The target is a DUF370 domain-containing protein from Caldanaerobius.

Target sequence: MFLHLVETKDIALKDVIAILDIDSFNNAECNIELLRHALINGRVEKLSDEESKSVIIANVDGKQVVYFSPFSSITLYKRAYIVDELNIL

Starting nanobody (VHH), numbered sequentially along the chain: EVQLVESGGGLVQAGESLRLSCAASGSITGVLFSGWYRQPPGKQREGVAAITSRGSTTYAESVKGRFAISKANAKNTVYLQMNSLRPEDTAVYYCKVFSRKRVYWGQGTQVTVSS

Modelled complex:
């Protein structure tokens, strides 16, 4: 089952660790150490030219990846719940 | 349009120090983190150090204890202090500023460490 992030990017729901509001991400003191591998290894991606509103933390094939999304965390959670509730094959 | 300009690179001998500066041409709002990346000859670009808007820092293992990232918000400047330089630190060093609205990259500054 996949979460649609932007038109050209989907991610498996099983790989999603967290979806954070951008302000919560910016204010959390422990952020940097949670994201160290992604920051240092260049696995941080801004998904759109629009202003980022949320942060998706994922583990894809054992590697930490961080996405910055133009959609709110609420919007992304609703998308994830809809996919899960419908048992989309 | 805001631009990032790196400076402070050069040719040094192993064991010496350099301080890199990354100056933004104007204020960047919504900064989430800034960082230094490097591209060694014939290799892919790799992360060196990063600093969050709140001042928390992280480092690649290969530079931990030798390099220090810092920032001066009033000057729109990010620094990389590089101590105990080794030949394997030879690379083009790039500054990155990641904001809510866009990602900024500098043009790069060459650091060459001779043995």
């Amino acid at each position: 089952m996949f979460l649609h992030l932007v038109e050209t990017k989907d991610i498996a729901l099983k790989d999603v660790i967290a979806i954070l509001d951008i302000d919560s991400f910016n204010n959390a003191e422990c952020n940097i150490e949670l994201l160290r591998h992604a920051l240092i290894n260049g696995r941080v991606e801004k998904l759109s030219d629009e202003e980022s509103k949320s942060v998706i933390i994922a583990n894809v094939d054992g590697k930490q990846v961080v996405y910055f999304s133009p959609f709110s965390s609420i919007t992304l959670y609703k998308r994830a719940y809809i996919v899960d509730e419908l048992n989309i094959l | 349009e805001v631009q990032l300009v790196e400076s402070g690179g050069g040719l040094v001998q192993a064991g010496e120090s350099l301080r890199l500066s990354c100056a933004a041409s104007g204020s960047i709002t919504g900064v989430l983190f800034s960082g230094w990346y490097r591209q060694p000859p014939g290799k892919q670009r790799e992360g060196v150090a990063a600093i969050t808007s709140r001042g928390s820092t992280t480092y690649a293992e290969s530079v931990k204890g030798r390099f220090a990232i810092s920032k001066a918000n009033a000057k729109n400047t990010v620094y990389l202090q590089m101590n105990s330089l080794r030949p394997e630190d030879t690379a083009v060093y790039y500054c990155k500023v990641f904001s809510r609205k866009r990602v900024y990259w500098g043009q790069g500054t060459q650091v060459t460490v001779s043995s």

Every structure and outcome here reflects how a prediction model sees the interface, and none comes from a lab measurement.

The first design changes the nanobody at S56→Y, R100→E and V103→N, and the predicted effect is strongly negative. In the starting complex, CDR3 residue R100 forms a salt bridge with target D23 and lies against target I22 and E51, while S56 and V103 meet target I32 and K46, respectively. The variant cannot be placed reliably. A glutamate between two acidic target residues is a likely problem, though the three changes cannot be separated.

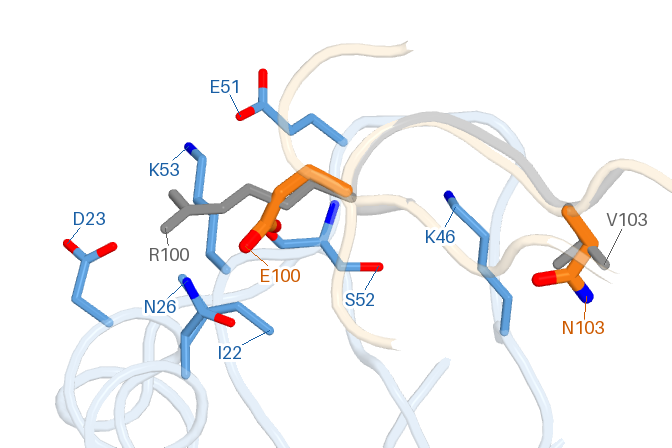
R100→E and V103→N laid onto the earlier pose, with old side chains gray, new ones orange, and target residues including I22, D23, K46 and E51 blue. Only one of the repeated predictions is pictured each time, with dashes for its possible hydrogen bonds; some don't hold up in repeat predictions, and the text doesn't count them.

Again from the starting sequence, S56→Y, F98→D and R100→Q together rank far worse. Binder F98 normally rests against target V44, K46 and F68, and aspartate would put a charge into that largely nonpolar patch. Glutamine at 100 cannot keep the salt bridge to target D23. Both explanations are inferences, since no dependable pose emerges.

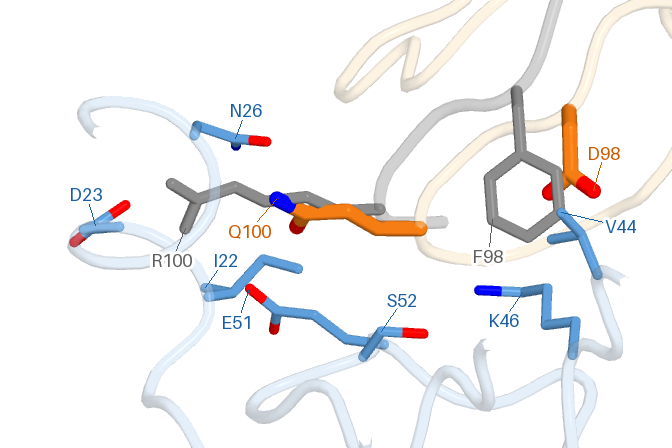
R100→Q and F98→D near target I22, D23, V44, K46 and E51.

Combining V31→T, T58→K and K101→W gives a large predicted loss. Beforehand, V31 only grazes target N26, T58 sits against target I32, R36 and I40, and K101 contacts target E51 and makes a backbone hydrogen bond to target K46. The new arrangement is uncertain, but lysine at 58 might repel target R36, and tryptophan removes a positive charge beside target E51.

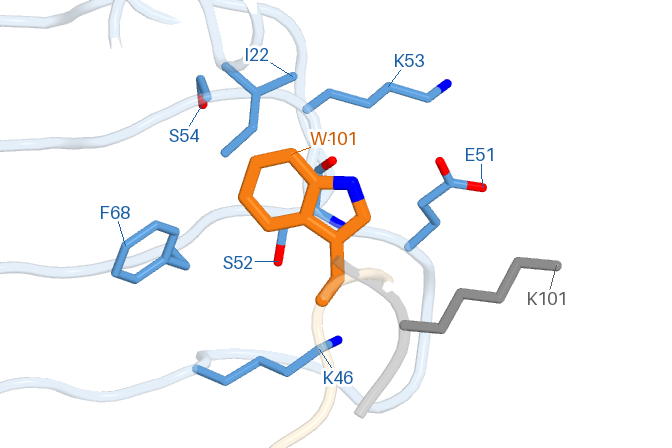
K101→W laid onto the earlier pose, near target K46, E51 and S52.

The single change T52→N, in CDR2, is expected to help. Threonine simply leans on target I32, whereas asparagine keeps that contact and adds a hydrogen bond to the backbone of target F25. Its neighbors adjust too: the V31 backbone bonds to target N26, F33 reaches target F25, and S56 trades its packing against target I32 for a bond to that residue's backbone. The longer amide probably reaches backbone groups that threonine cannot. This design becomes the incumbent.

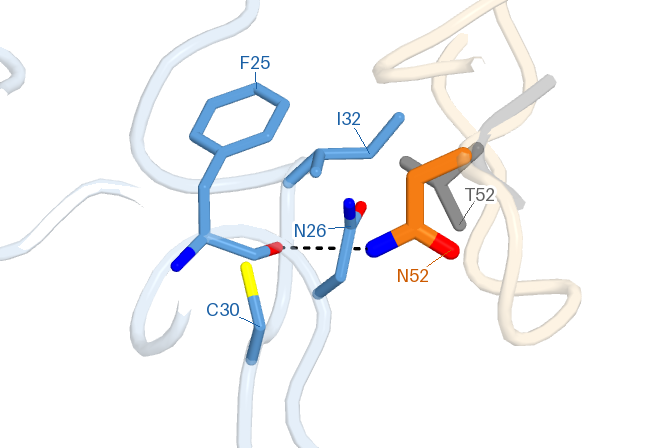
T52→N with target F25, N26, C30 and I32.

On that background, T58→D is predicted to destabilize the complex severely. In the incumbent, T58 contacts the target helix at I32, E33 and R36 and hydrogen-bonds to E33. The aspartate variant has no reliable pose. It plausibly suffers from losing both a methyl group and a hydrogen-bond donor while bringing negative charge close to target E33.

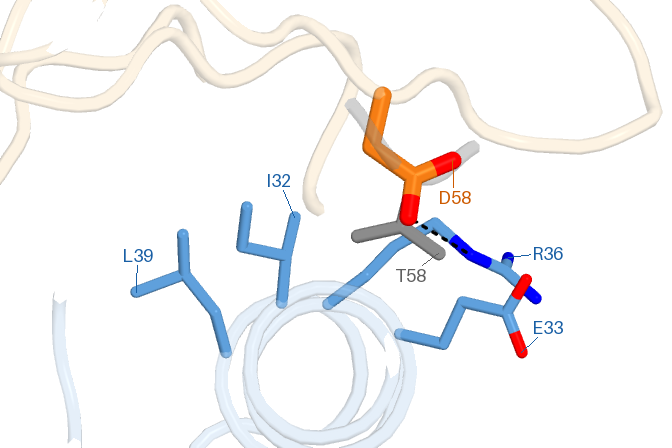
T58→D beside target I32, E33, R36 and L39.

One residue earlier, T57→V leaves the ranking about unchanged. Either side chain only brushes target I32 and E33, so exchanging a hydroxyl for a methyl seems to matter little here. The backbone bond from binder V31 to target N26 disappears without evident cost. The incumbent keeps T57.

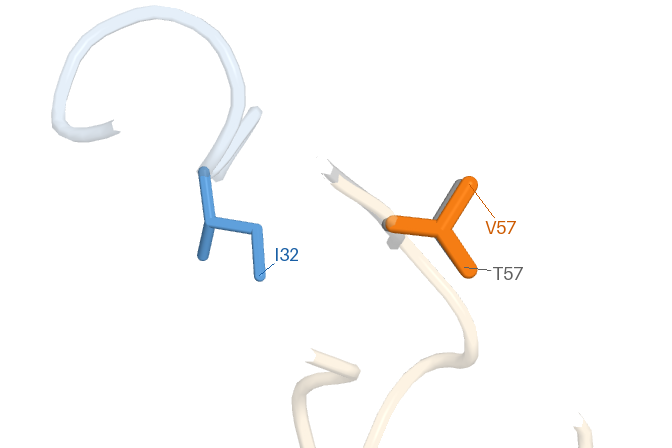
T57→V next to target I32.

In CDR1, F33→K is expected to hurt badly. The phenylalanine ring sits among target F25, L39, V44 and F68, all hydrophobic. The lysine variant cannot be positioned with confidence, and the likely reason is the cost of burying a charge where nothing can pair with it.

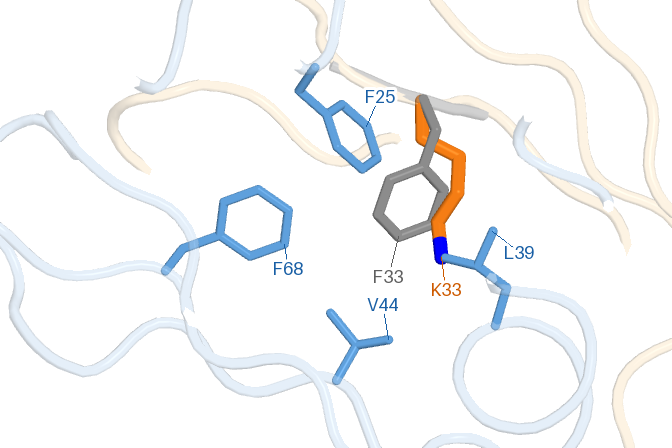
F33→K laid onto the earlier pose, among target F25, L39, V44 and F68.

The design carrying V31→N, I51→Y and R54→V ranks far worse. In the incumbent, V31 and R54 both contact target N26, the former through its backbone, and I51 hardly reaches target I32. These modest contacts do not explain so large a loss, and there is no trustworthy new pose. Position 51 usually faces into a nanobody's core, so tyrosine might distort CDR2.

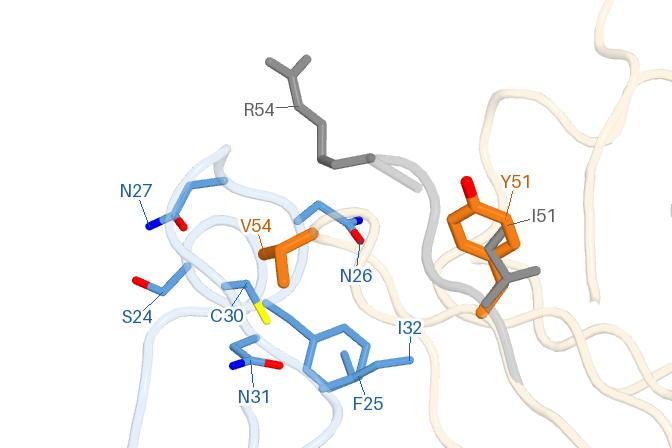
R54→V and I51→Y laid onto the earlier pose, near target N26, N27 and I32.

Pairing G30→K with F33→Y brings a predicted gain. Glycine had no stable partner, while K30 lies against target E51 and forms a salt bridge with it. The ring at 33 keeps target L39 but leaves target F25, V44 and F68 for I32, and a salt bridge appears between framework E61 and target R36. Added charge pairing may underlie the gain, although this design alone cannot divide the credit. Both changes join N52 in the incumbent.

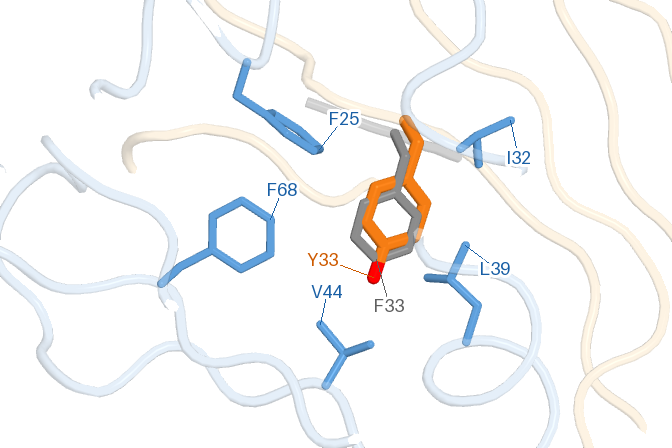
F33→Y with target F25, I32, L39, V44 and F68.

For N52→L with S56→A, the predicted effect is negative. In the current pose, N52 hydrogen-bonds to target N31 and the backbone of target E29. Leucine offers only nonpolar contact with target F25 and I32. Alanine settles against target I32, which serine had only skimmed, and binder T58 gains target I40 but loses its bond to target E33. The extra packing apparently does not repay the lost hydrogen bonds.

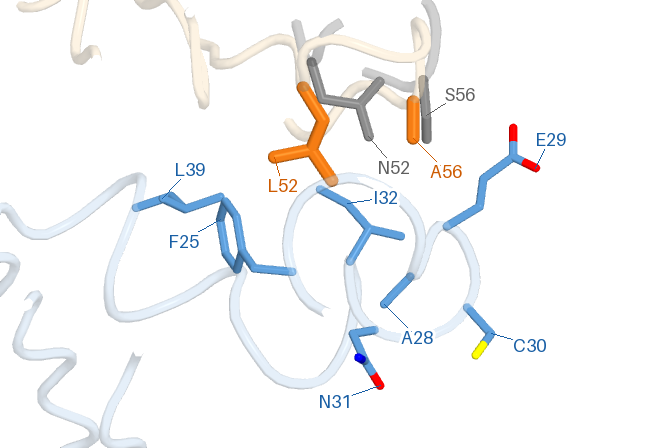
N52→L and S56→A near target F25, E29, N31 and I32.

Y33→F together with N52→V ranks worse. Valine retains target I32 but cannot make asparagine's hydrogen bonds, and the ring at 33 shifts from target I32 to V44 while keeping L39. The bonds from binder T58 to target E33 and from binder E61 to target R36 also go. New packing against target L39 and I40 again seems a poor substitute for polar contacts.

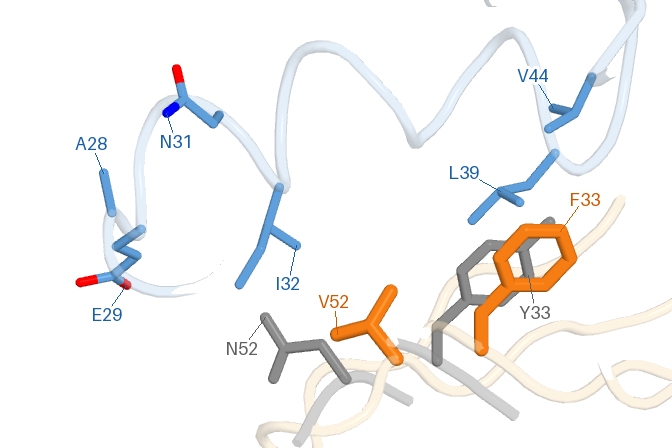
N52→V and Y33→F with target E29, N31, I32, L39 and V44.

Changing A50→F, F98→V and R100→E at once produces a large predicted loss. With no credible pose to inspect, each is a suspect. A50 lies at the edge of contact with target I32 and L39, where a ring may not fit. Valine would cover less of target V44, K46 and F68 than F98 does, and glutamate would face target D23 with a like charge.

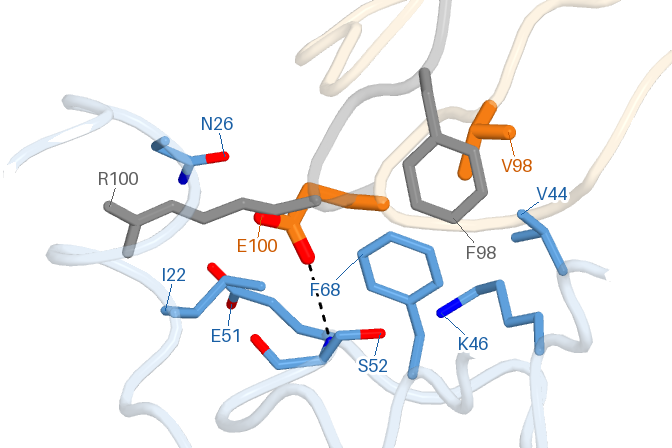
R100→E and F98→V near target I22, V44, K46, E51 and F68.

The reversion Y33→F alone is expected to hurt. Phenylalanine returns to target F25, L39, V44 and F68, giving up target I32, and the salt bridge from binder E61 to target R36 is lost. Because K30 is still present, this isolates a contribution from the tyrosine. Its hydroxyl may favor a better overall seating of the nanobody, even though phenylalanine touches more of the hydrophobic patch.

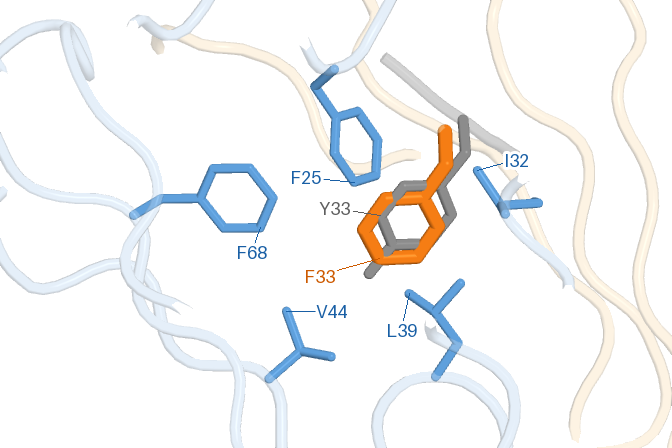
Y33→F among target F25, I32, L39, V44 and F68.

K30→Y is predicted to destabilize the complex. Lysine's packing and salt bridge with target E51 vanish, and tyrosine finds no lasting contact to replace them. No other contact changes, which suggests that the positive charge is useful in its own right.

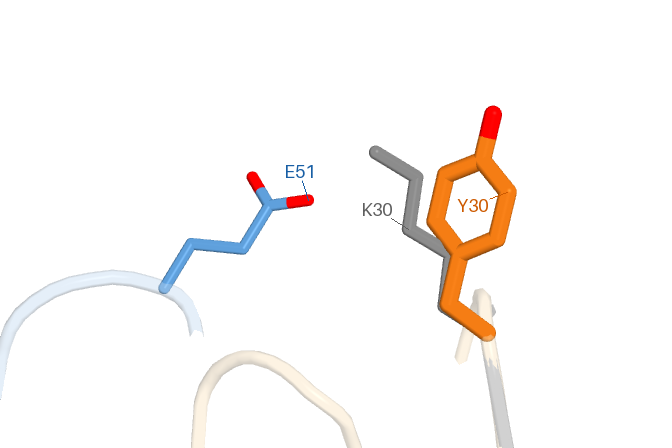
K30→Y beside target E51.

With N52→T and R54→G, the predicted effect is strongly negative. Threonine still touches target I32 but drops the hydrogen bonds to target E29 and N31. R54 had bonded to the backbone of target N26 and N27 and lain along target N27 and E29, whereas glycine scarcely reaches E29. Binder S56 and T58 pick up some packing, but CDR2 loses much of its polar hold on this stretch, which probably accounts for the size of the drop.

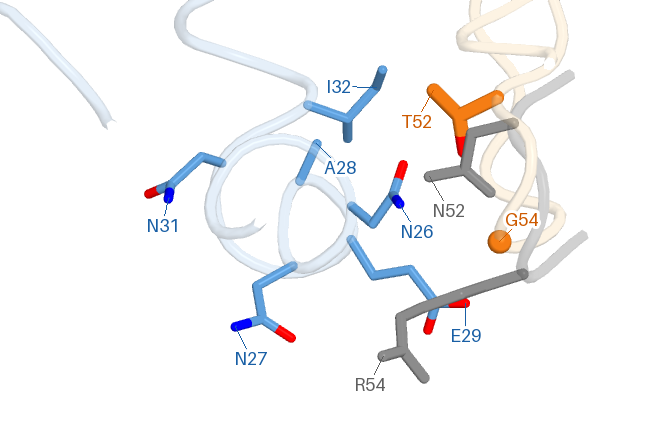
N52→T and R54→G with target N26, N27, E29, N31 and I32.

T58→E gives a predicted loss. Glutamate keeps contact with target R36 but gives up threonine's packing against target I32 and its bond to target E33, and binder E61 loses its salt bridge to R36. As with aspartate, the nearby arginine does not appear to make this a good place for an acid.

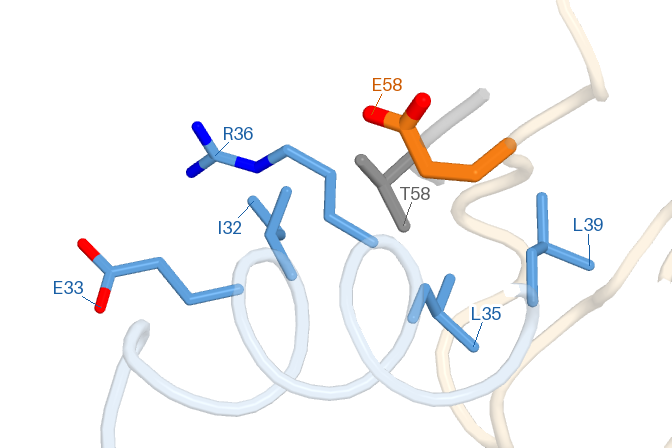
T58→E beside target I32, E33 and R36.

The combination S56→Y, T58→V and R102→A ranks better. Where serine made only glancing contact, Y56 spreads over target C30, I32 and E33 and hydrogen-bonds to E33. V58 preserves the packing against target I32 and R36 without threonine's bond to E33, and position 102 remains marginal to target K46. The gain comes despite losing the E61 salt bridge to target R36 and the K101 backbone bond to target K46.

Tyrosine's new contacts are a tempting explanation, but no design isolates them. Its earlier appearances came with changes at R100, which may have masked any benefit. All three changes enter the incumbent.

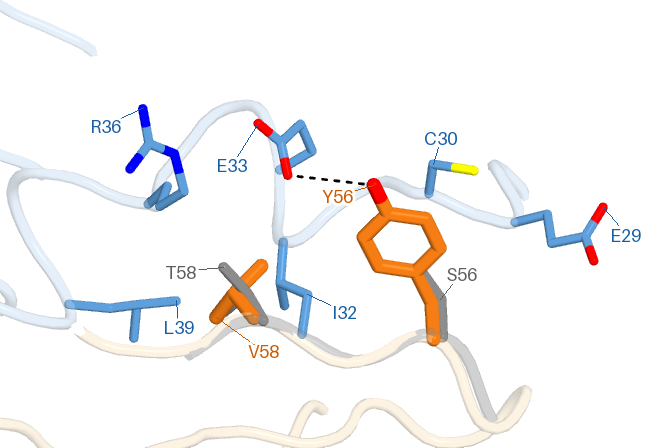
T58→V and S56→Y with target C30, I32, E33 and R36.

Changing the binder at L32→N, Y33→W and R54→L is expected to hurt greatly. In the incumbent, L32 rests against target I22, N26 and F68, Y33 meets target I32 and L39, and R54 lies along target N27 and E29 while hydrogen-bonding to the N27 backbone. Asparagine would put a polar group on a mostly nonpolar surface, tryptophan may be too bulky for tyrosine's site, and leucine cannot make arginine's hydrogen bond. The variant's placement is uncertain, and the loss cannot be assigned to any one change. The incumbent stays.

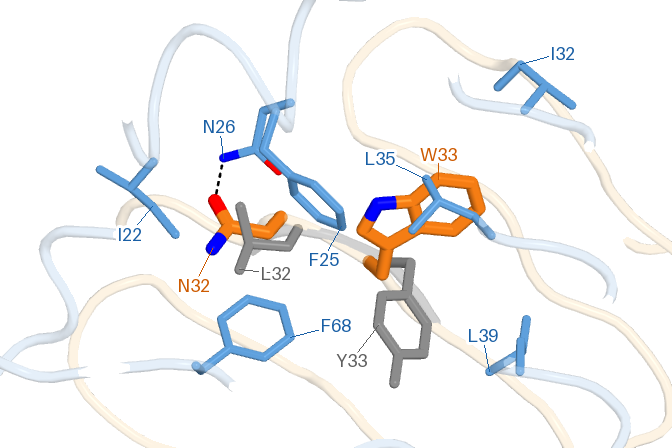
Y33→W and L32→N near target I22, N26, I32, L39 and F68.

The best design overall carries G30→K, F33→Y, T52→N, S56→Y, T58→V and R102→A, and it ranks far better than the start.

Final sequence: EVQLVESGGGLVQAGESLRLSCAASGSITKVLYSGWYRQPPGKQREGVAAINSRGYTVYAESVKGRFAISKANAKNTVYLQMNSLRPEDTAVYYCKVFSRKAVYWGQGTQVTVSS

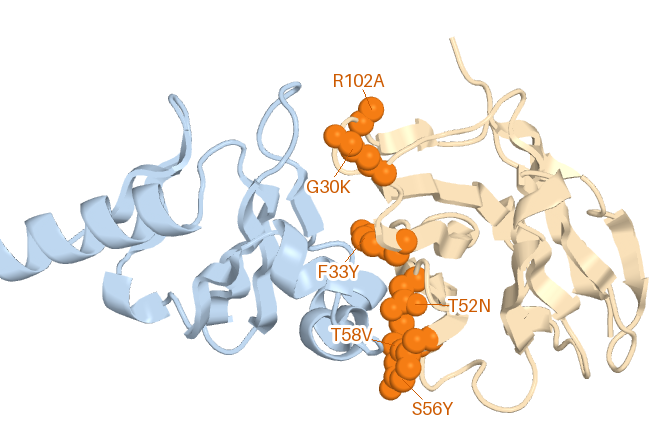
The final complex, with the target pale blue, the binder pale orange, and side chains that differ from the start as orange spheres.

For this target, the predictions favor a binder that covers the exposed hydrophobic residues and surrounds them with matched polar contacts. Binder L32 and F98 supply nonpolar bulk against target I22, V44 and F68, and position 33 does best as tyrosine against target I32 and L39. In CDR2, the preferred arrangement is a hydrogen-bonding asparagine at 52, an arginine at 54 reaching the target backbone, a tyrosine at 56, and a small neutral branched residue at 58. The target's acidic D23 and E51 are met by positive side chains at binder 100 and 30. Support for L32, R54, Y56, F98 and R100 comes from contacts and combined changes, so it is less direct than for K30, Y33 and N52.

The predictions disfavor lysine at 33, acids at 58, and trading the hydrogen bonds at 52 for nonpolar packing. Every design that replaces R54, F98 or R100 also ranks far worse, so all three are best kept. Peripheral positions such as 57, and possibly 102, look more tolerant.